# Sequence changes in a minibinder against a putative restriction endonuclease domain-containing protein from Acidobacteriaceae

Target, a putative restriction endonuclease domain-containing protein: MATTPALMTMEQYLHTSFHPDVDFVDGDLQKRNLGEFDHGHLQGLLFAWFLQRMSSTRLIPVVEQRIRVSDRNVRICDVAVVSADAPREQVTMSAPVICIEILSPEDRIARAETVLADYRSMGVPNIWLIDPFRRAAYFFDGSGLHHALDNTLRIAETELALEMDNLFSALDDTKR

Starting binder, the first baseline: MTKDERFNIAEKLFKELYLKYFGKDDYDDFTKDDQKELNKIAKDFNNGKISVSEFEKALSDFLKEVAEKQ

In silico complex, binder last:
Amino acid sequence: MATTPALMTMEQYLHTSFHPDVDFVDGDLQKRNLGEFDHGHLQGLLFAWFLQRMSSTRLIPVVEQRIRVSDRNVRICDVAVVSADAPREQVTMSAPVICIEILSPEDRIARAETVLADYRSMGVPNIWLIDPFRRAAYFFDGSGLHHALDNTLRIAETELALEMDNLFSALDDTKR
Amino acid sequence: MTKDERFNIAEKLFKELYLKYFGKDDYDDFTKDDQKELNKIAKDFNNGKISVSEFEKALSDFLKEVAEKQ
């Protein structure tokens, strides 16, 4: 008799609450590194930036959103930004306009790329990675990860740009 | 030169020079202070304060210095 470790099905995962929530990767539950103050506060700053512009842009920010990126994978997105014109889904299955990942203290950029690739595979046009410790911003597309050298992140097909140095400065101001 | 043209030039030069001095493309080698200096050089170029040749020299000198500290 073969003894195989039991894997969770997608159906079981979707009907299970986790605290904190976890990624689902082909039956494997993957814990996320815990964020600390800088991660959580920056997540809030990103949410607020989009919230303040929601009626003019028709972009809706959501924090800690379950995104079913494929038939086999669900990722917990730090900040997802969806179109007001898109279907409203409790577990997001339509590609968001923007997926934002924020590095935690123990994260490495190379490890984050697997998550970013999942967002790309479902067709997310703007995929951002933020490093609050190095004060750096990156975007990801079909040619891989790109360093936004001036910390400006641009939203495809719009004139909108987020200057991350403003958000990093706001984060720094909390430490006075 | 348009903002998009400057951005594309900056990205291309950065990738080429980074690979030259670090031999990789994972971008894990910068401290917070290194990133701050990089941002200033890139902003000066993107805002038209320095030429392409001035940008390439500044970027090359910066990356060489960071790589030598590794």

All structures below, and every rise, fall or lack of change in binding, were computed rather than measured.

## 1. F30R with L38E

Binder F30, in the loop between helices 1 and 2, made a backbone hydrogen bond to target R134 and packed against target H147. Binder L38, on helix 2, packed against target L149. Following F30R and L38E, predicted binding to the target was sharply reduced, and the baseline stayed as it was. The model gave no trustworthy placement, so new contacts cannot be read. A likely reason is that both swaps put charge where nonpolar side chains had packed, with R30 also facing the like-charged R134.

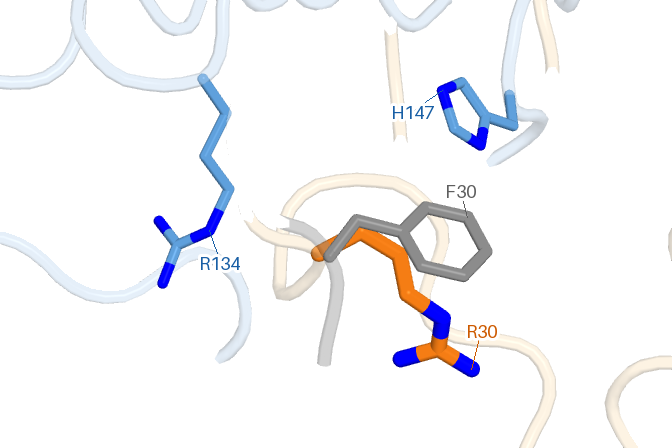
Close-up of F30R laid onto the earlier design's pose, with the old side chain in gray, the new one in orange and target residues R134 and H147 in blue. Throughout, dashed lines are the polar contacts of just the one model drawn; the description keeps to bonds found in a majority of the models.

## 2. F7W with N46Y

Binder F7, on helix 1, packed against target F139. Binder N46, on helix 2, hydrogen-bonded to target D150. With F7W and N46Y in place, the binder was predicted to outperform the baseline, and both swaps were carried forward. W7 kept F139 and added packing on target R154, while Y46 packed on D150 in place of the hydrogen bond. The larger aromatic surfaces probably helped, though the pair was not separated.

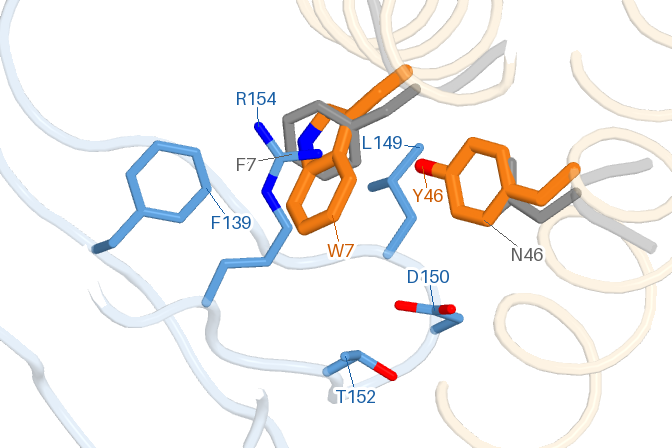
Close-up of F7W and N46Y with target residues F139, L149, D150, T152 and R154.

## 3. W7V with K15Q and F30D

W7 packed on target F139 and R154. Binder K15, on helix 1, had only light contact with target S143, L145 and H146. F30 still held R134 through its backbone and packed on H147. In the W7V, K15Q, F30D variant, the interaction with the target was predicted to be greatly weakened, so the baseline was kept. No reliable pose emerged. The loss of two aromatic side chains may be responsible, but the three swaps cannot be told apart.

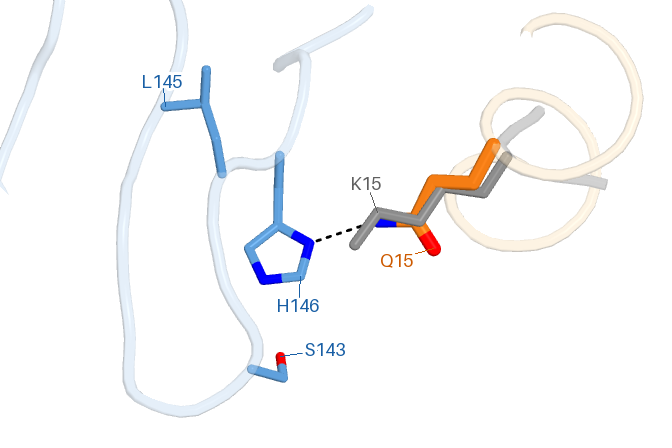
Close-up of K15Q with target residues S143, L145 and H146.

## 4. D4Y with A10V and Y46L

On helix 1, binder D4 lay near target R154 and binder A10 near target L149, both with slight contact. Y46, on helix 2, packed on target D150. Carrying D4Y, A10V and Y46L, the binder was predicted to bind far worse than the baseline, which was retained. The model could not place this mutant with confidence. D4Y removed a negative charge near R154 and Y46L removed an aromatic ring; either could have contributed.

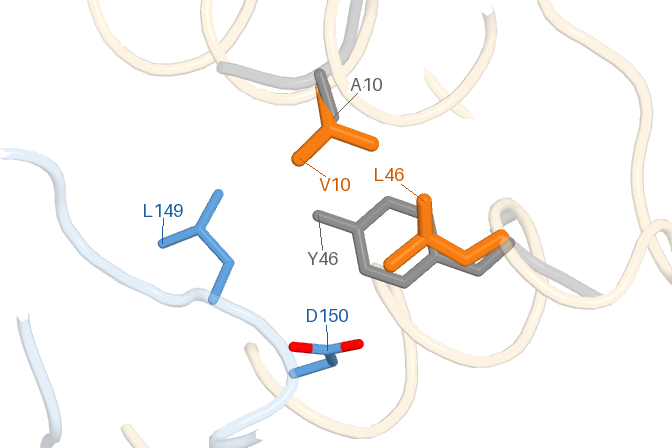
Close-up of Y46L and A10V with target residues L149 and D150.

## 5. E11D with F14R and D29P

Binder E11, on helix 1, hydrogen-bonded to and packed on target H146. Binder F14, on the same helix, packed on target H147 and L149. Binder D29, in the loop, had no steady contact. Following E11D, F14R and D29P, predicted binding to the target was enhanced, and all three swaps were carried forward. D11 and R14 kept their predecessors' contacts, and P29 still touched nothing steadily. Elsewhere, binder Y18 gained a hydrogen bond to H147 and D28 one to target Y138, while Y27 lost its packing on Y138 and K43 its salt bridge with target D165. These mixed changes do not explain the gain, although proline may have stiffened the loop.

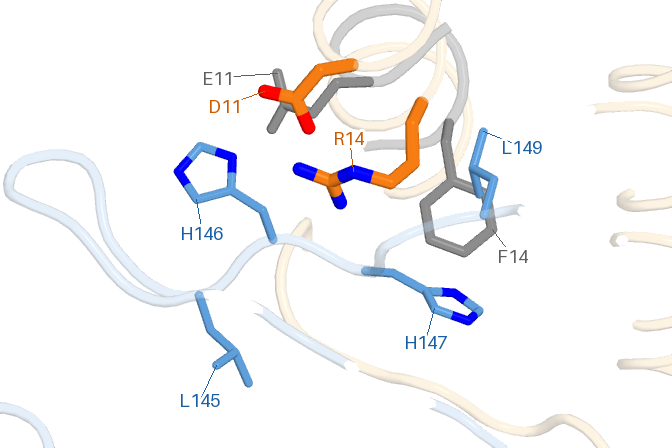
Close-up of F14R and E11D with target residues L145, H146, H147 and L149.

## 6. R14F

R14 packed on target H147 and L149; this swap restored the starting residue there while leaving D11 and P29 in place. With R14F in place, the binder was predicted to outperform the baseline, and F14 was carried forward. It packed on the same two residues. K15 now hydrogen-bonded to and packed on target H146, and Q35 gained a hydrogen bond to target N151, at the cost of Y18's bond to H147. An uncharged aromatic ring probably suits L149 better than arginine, which suggests that the previous gain did not depend on R14.

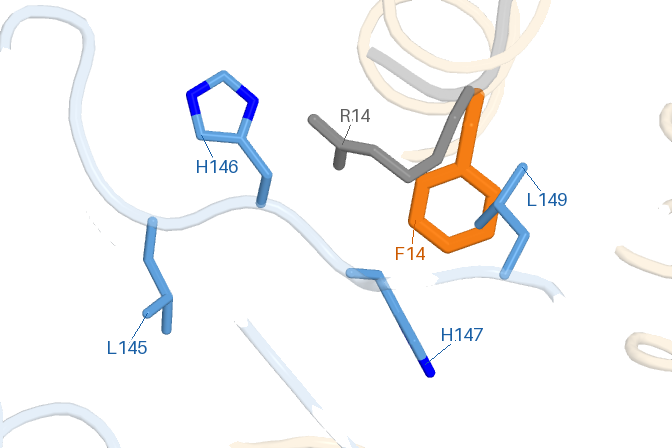
Close-up of R14F with target residues L145, H146, H147 and L149.

## 7. F30N

F30 made its backbone hydrogen bond to target R134 and packed on target H147. In the F30N variant, the interaction with the target was predicted to be greatly weakened, and F30 was kept. N30 had only marginal contact with R134, and binder K32 lost its packing on target R135. Since this was a single swap, the loss can be assigned to position 30, where asparagine probably offers too little nonpolar surface.

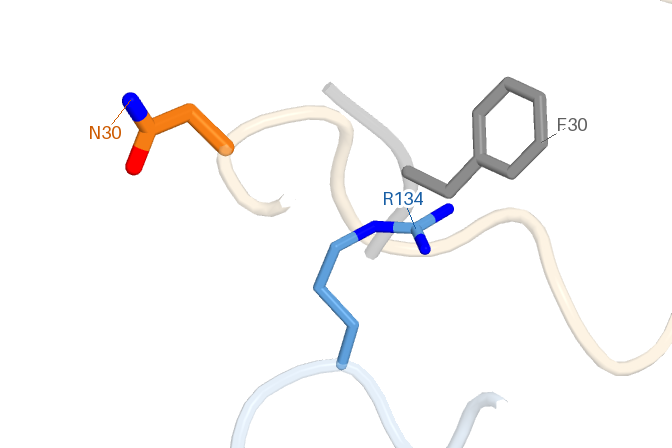
Close-up of F30N, the old binder laid onto the new pose, with target residue R134.

## 8. Y46K

Y46 packed on target D150. Carrying Y46K, the binder was predicted to bind far worse than the baseline, so Y46 stayed. K46 formed a salt bridge with D150, and K43 regained one with target D165. However, W7 moved its packing from target R154 to A148 and L149, and Q35 lost hydrogen bonds to N151 and to the backbone of L149. The new charge pairs evidently did not make up for the missing aromatic ring and these other losses.

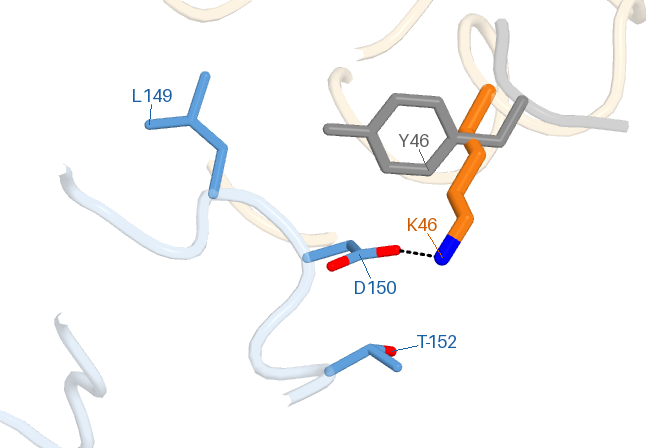
Close-up of Y46K with target residues L149, D150 and T152.

## 9. D11N with K43Q

D11 hydrogen-bonded to and packed on target H146. Binder K43, on helix 2, packed on target D150. Following D11N and K43Q, predicted binding to the target was sharply reduced, and neither swap was kept. The binding pose was too uncertain to interpret. Each swap replaced a charged side chain with a neutral one; losing the positive charge near acidic D150 is a plausible cause, but the two effects were not isolated.

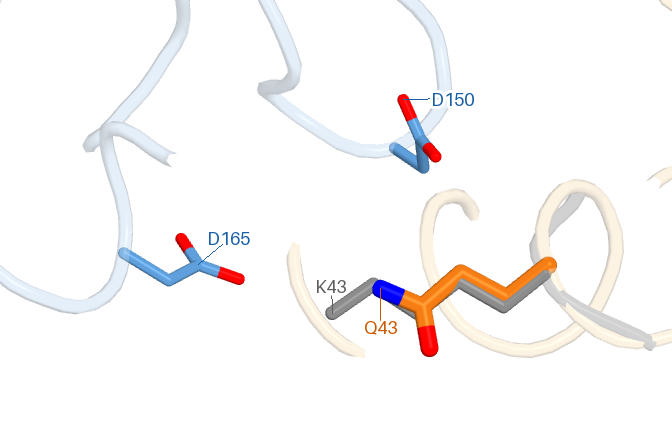
Close-up of K43Q laid onto the earlier design's pose, with target residues D150 and D165.

## 10. A10V with D28N and K43G

A10 had slight contact with target L149. D28, in the loop, made a backbone hydrogen bond to target R134 and another hydrogen bond to target Y138. K43 packed on target D150. With A10V, D28N and K43G in place, the binder was predicted to fall far short of the baseline, which was unchanged. Again no dependable pose was found. Glycine has no side chain with which to replace lysine's contact with D150, but any of the three swaps may have contributed.

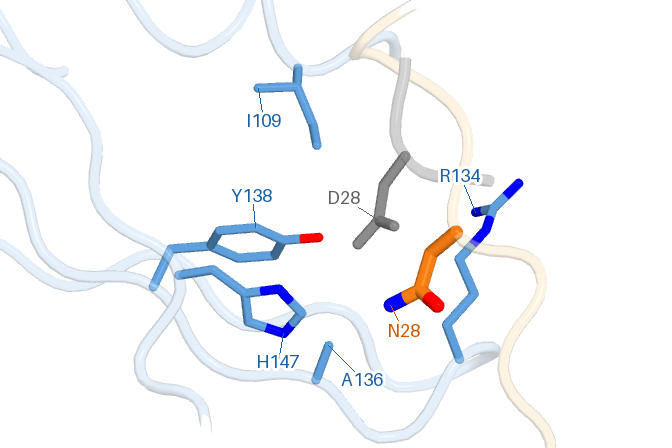
Close-up of D28N with target residues I109, R134, A136, Y138 and H147.

## 11. W7F

W7 packed on target F139 and R154. In the W7F variant, the interaction with the target was predicted to be preserved, and the baseline kept W7. F7 packed on R154 but not F139. K43 gained a salt bridge with target D165, while D4 lost one with R154 and Q35 lost its hydrogen bond to the backbone of L149. Either aromatic residue seems able to serve here, with the gains and losses roughly cancelling.

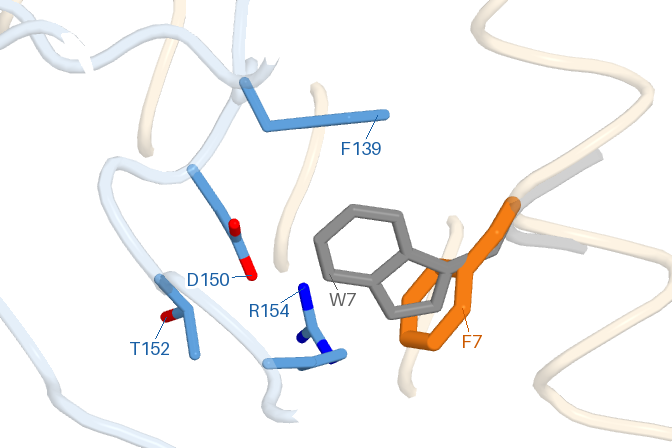
Close-up of W7F with target residues F139, D150, T152 and R154.

## 12. F14Y with D28E

F14 packed on target H147 and L149. D28 held target R134 through its backbone and hydrogen-bonded to target Y138. Carrying F14Y and D28E, the binder was predicted to bind better than the baseline, and both swaps were carried forward. Y14 kept the packing and added a hydrogen bond to H147. E28 kept both earlier bonds, added one to H147 and packed on Y138. F30's backbone bond to R134 and two Q35 hydrogen bonds were lost. Tyrosine's hydroxyl and glutamate's extra length probably helped, in shares that remain unknown.

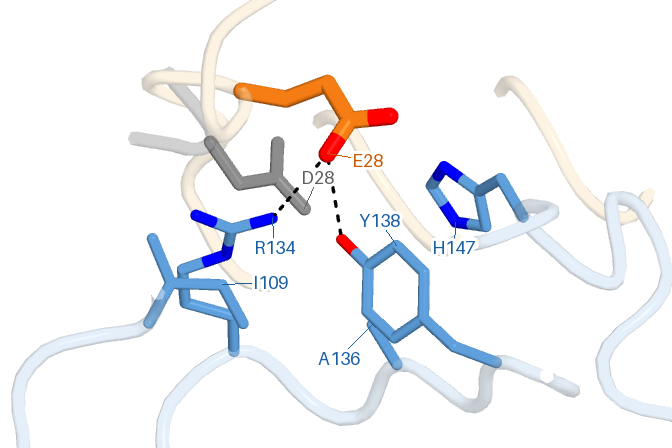
Close-up of D28E with target residues I109, R134, A136, Y138 and H147.

## 13. D11H with A42G

D11 hydrogen-bonded to and packed on target H146. Binder A42, on helix 2, packed on target L149 and D150. Following D11H and A42G, predicted binding to the target was reduced, and the baseline stood. H11 left H146, packing on target F139 and L149 and hydrogen-bonding to the backbone of H147. G42 made only slight contact with L149 and D150, and N39 lost its hydrogen bond to target D165. The missing acid at 11 and the missing methyl group at 42 are both plausible causes.

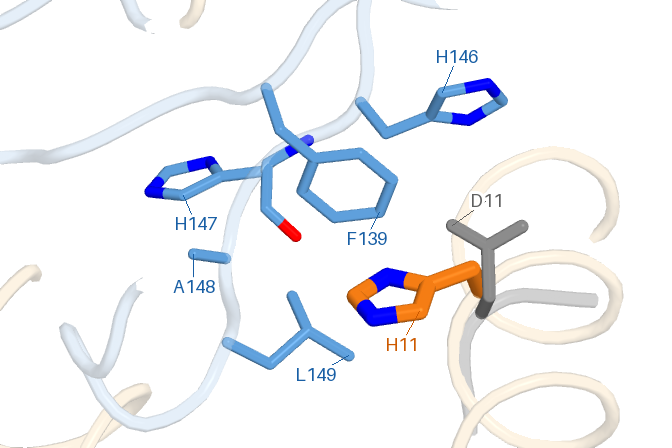
Close-up of D11H with target residues F139, H146, H147, A148 and L149.

## 14. Q35A

Binder Q35, on helix 2, packed on target A136 and hydrogen-bonded to target H147. With Q35A in place, the binder was predicted to underperform the baseline by a wide margin, and Q35 was retained. A35 had only light contact with target R134 and R135, and the whole pose shifted. Y27 lost its hydrogen bond to target D131 and its packing on Y138. Alanine cannot supply glutamine's hydrogen bond, which probably helped to hold the pose.

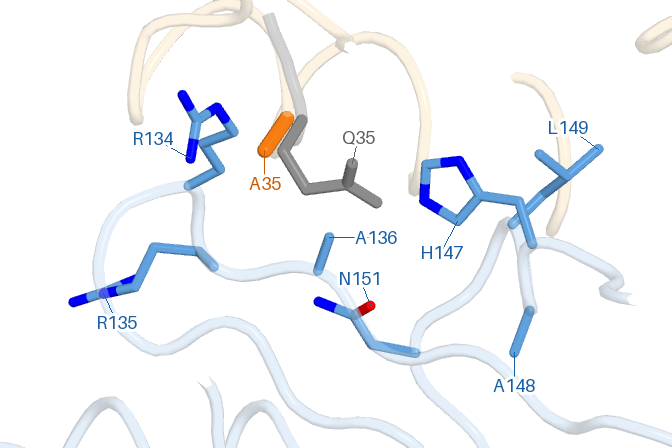
Close-up of Q35A with target residues R134, R135, A136, H147, A148, L149 and N151.

## 15. W7Y with E28W

W7 now packed on target R154 alone. E28 made a backbone hydrogen bond to target R134, hydrogen-bonded to target Y138 and H147, and packed on Y138. In the W7Y, E28W variant, the interaction with the target was predicted to be greatly weakened, leaving the baseline in place. No pose could be trusted. Tyrosine keeps an aromatic ring at 7, whereas tryptophan removes the acid at 28, so E28W is the likelier cause, though this was not tested separately.

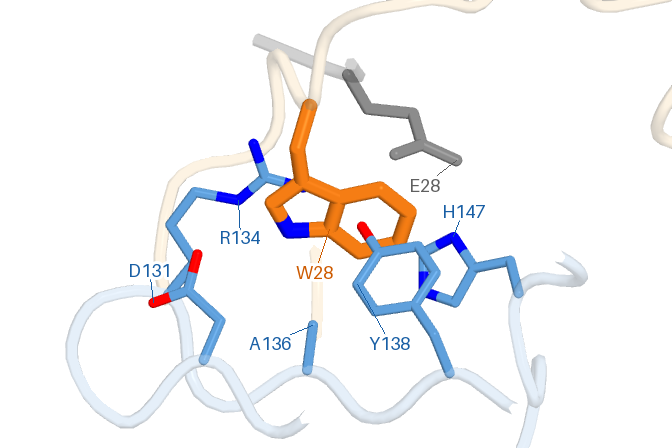
Close-up of E28W laid onto the earlier design's pose, with target residues D131, R134, A136, Y138 and H147.

## 16. W7L with K32D and N39D

W7 packed on target R154. On helix 2, binder K32 packed on target F133, R134 and R135 despite its like charge near R135, and binder N39 packed on target D150 and N151 and hydrogen-bonded to target D165. Carrying W7L, K32D and N39D, the binder was predicted to bind worse than the baseline, which was not replaced. L7 still packed on R154, but D32 had only slight contact with K32's former partners. D39 kept D150, lost N151 and sat near D165 with the same charge. That repulsion may explain part of the loss.

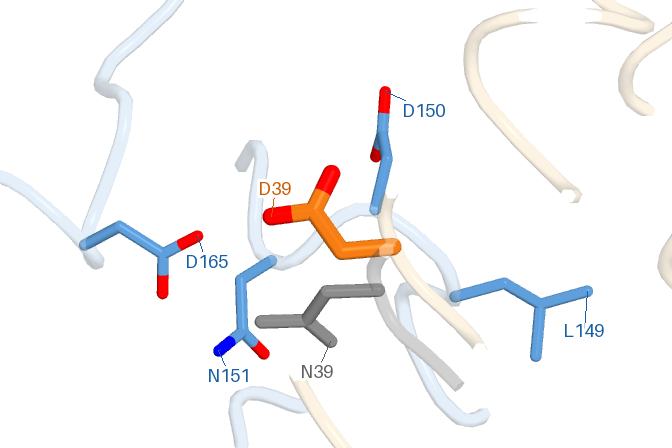
Close-up of N39D with target residues L149, D150, N151 and D165.

## Overall best design

The best design was the baseline set by F14Y with D28E. It differs from the start by F7W, E11D, F14Y, D28E, D29P and N46Y, and was predicted to bind far better.

Final binder: MTKDERWNIADKLYKELYLKYFGKDDYEPFTKDDQKELNKIAKDFYNGKISVSEFEKALSDFLKEVAEKQ

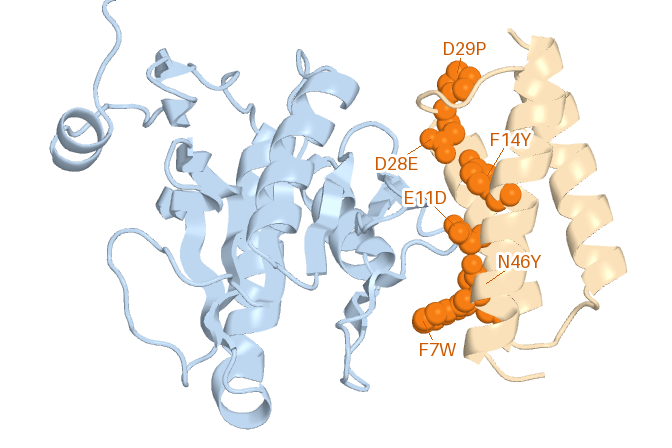
The whole final complex, with the target in pale blue, the binder in pale orange and the side chains that differ from the start as orange spheres.

## What this target wants from a binder

The predictions favor a nonpolar or aromatic center flanked by matched polar groups. Around target H147 and L149, position 30 wants phenylalanine: asparagine alone was costly, and arginine and aspartate failed in company. Position 14 favors an aromatic residue over arginine, and tyrosine can add a hydrogen bond. L38 also packs on L149; glutamate there was tried only alongside F30R.

Position 7 accepts tryptophan or phenylalanine about equally near target R154, while valine, leucine and tyrosine appeared only in losing combinations. Position 46 favors tyrosine beside target D150, since lysine lost despite its salt bridge.

Among the polar positions, Q35 should stay. An acid at 11 suits target H146, and glutamate at 28 reaches target Y138 and H147, although the evidence for both comes from combined swaps. Near target D150 and D165, the predictions favor keeping K43 and avoiding added negative charge at 39, again without isolated tests. The broader caution is that a matching charge did not make up for lost aromatic packing at position 46.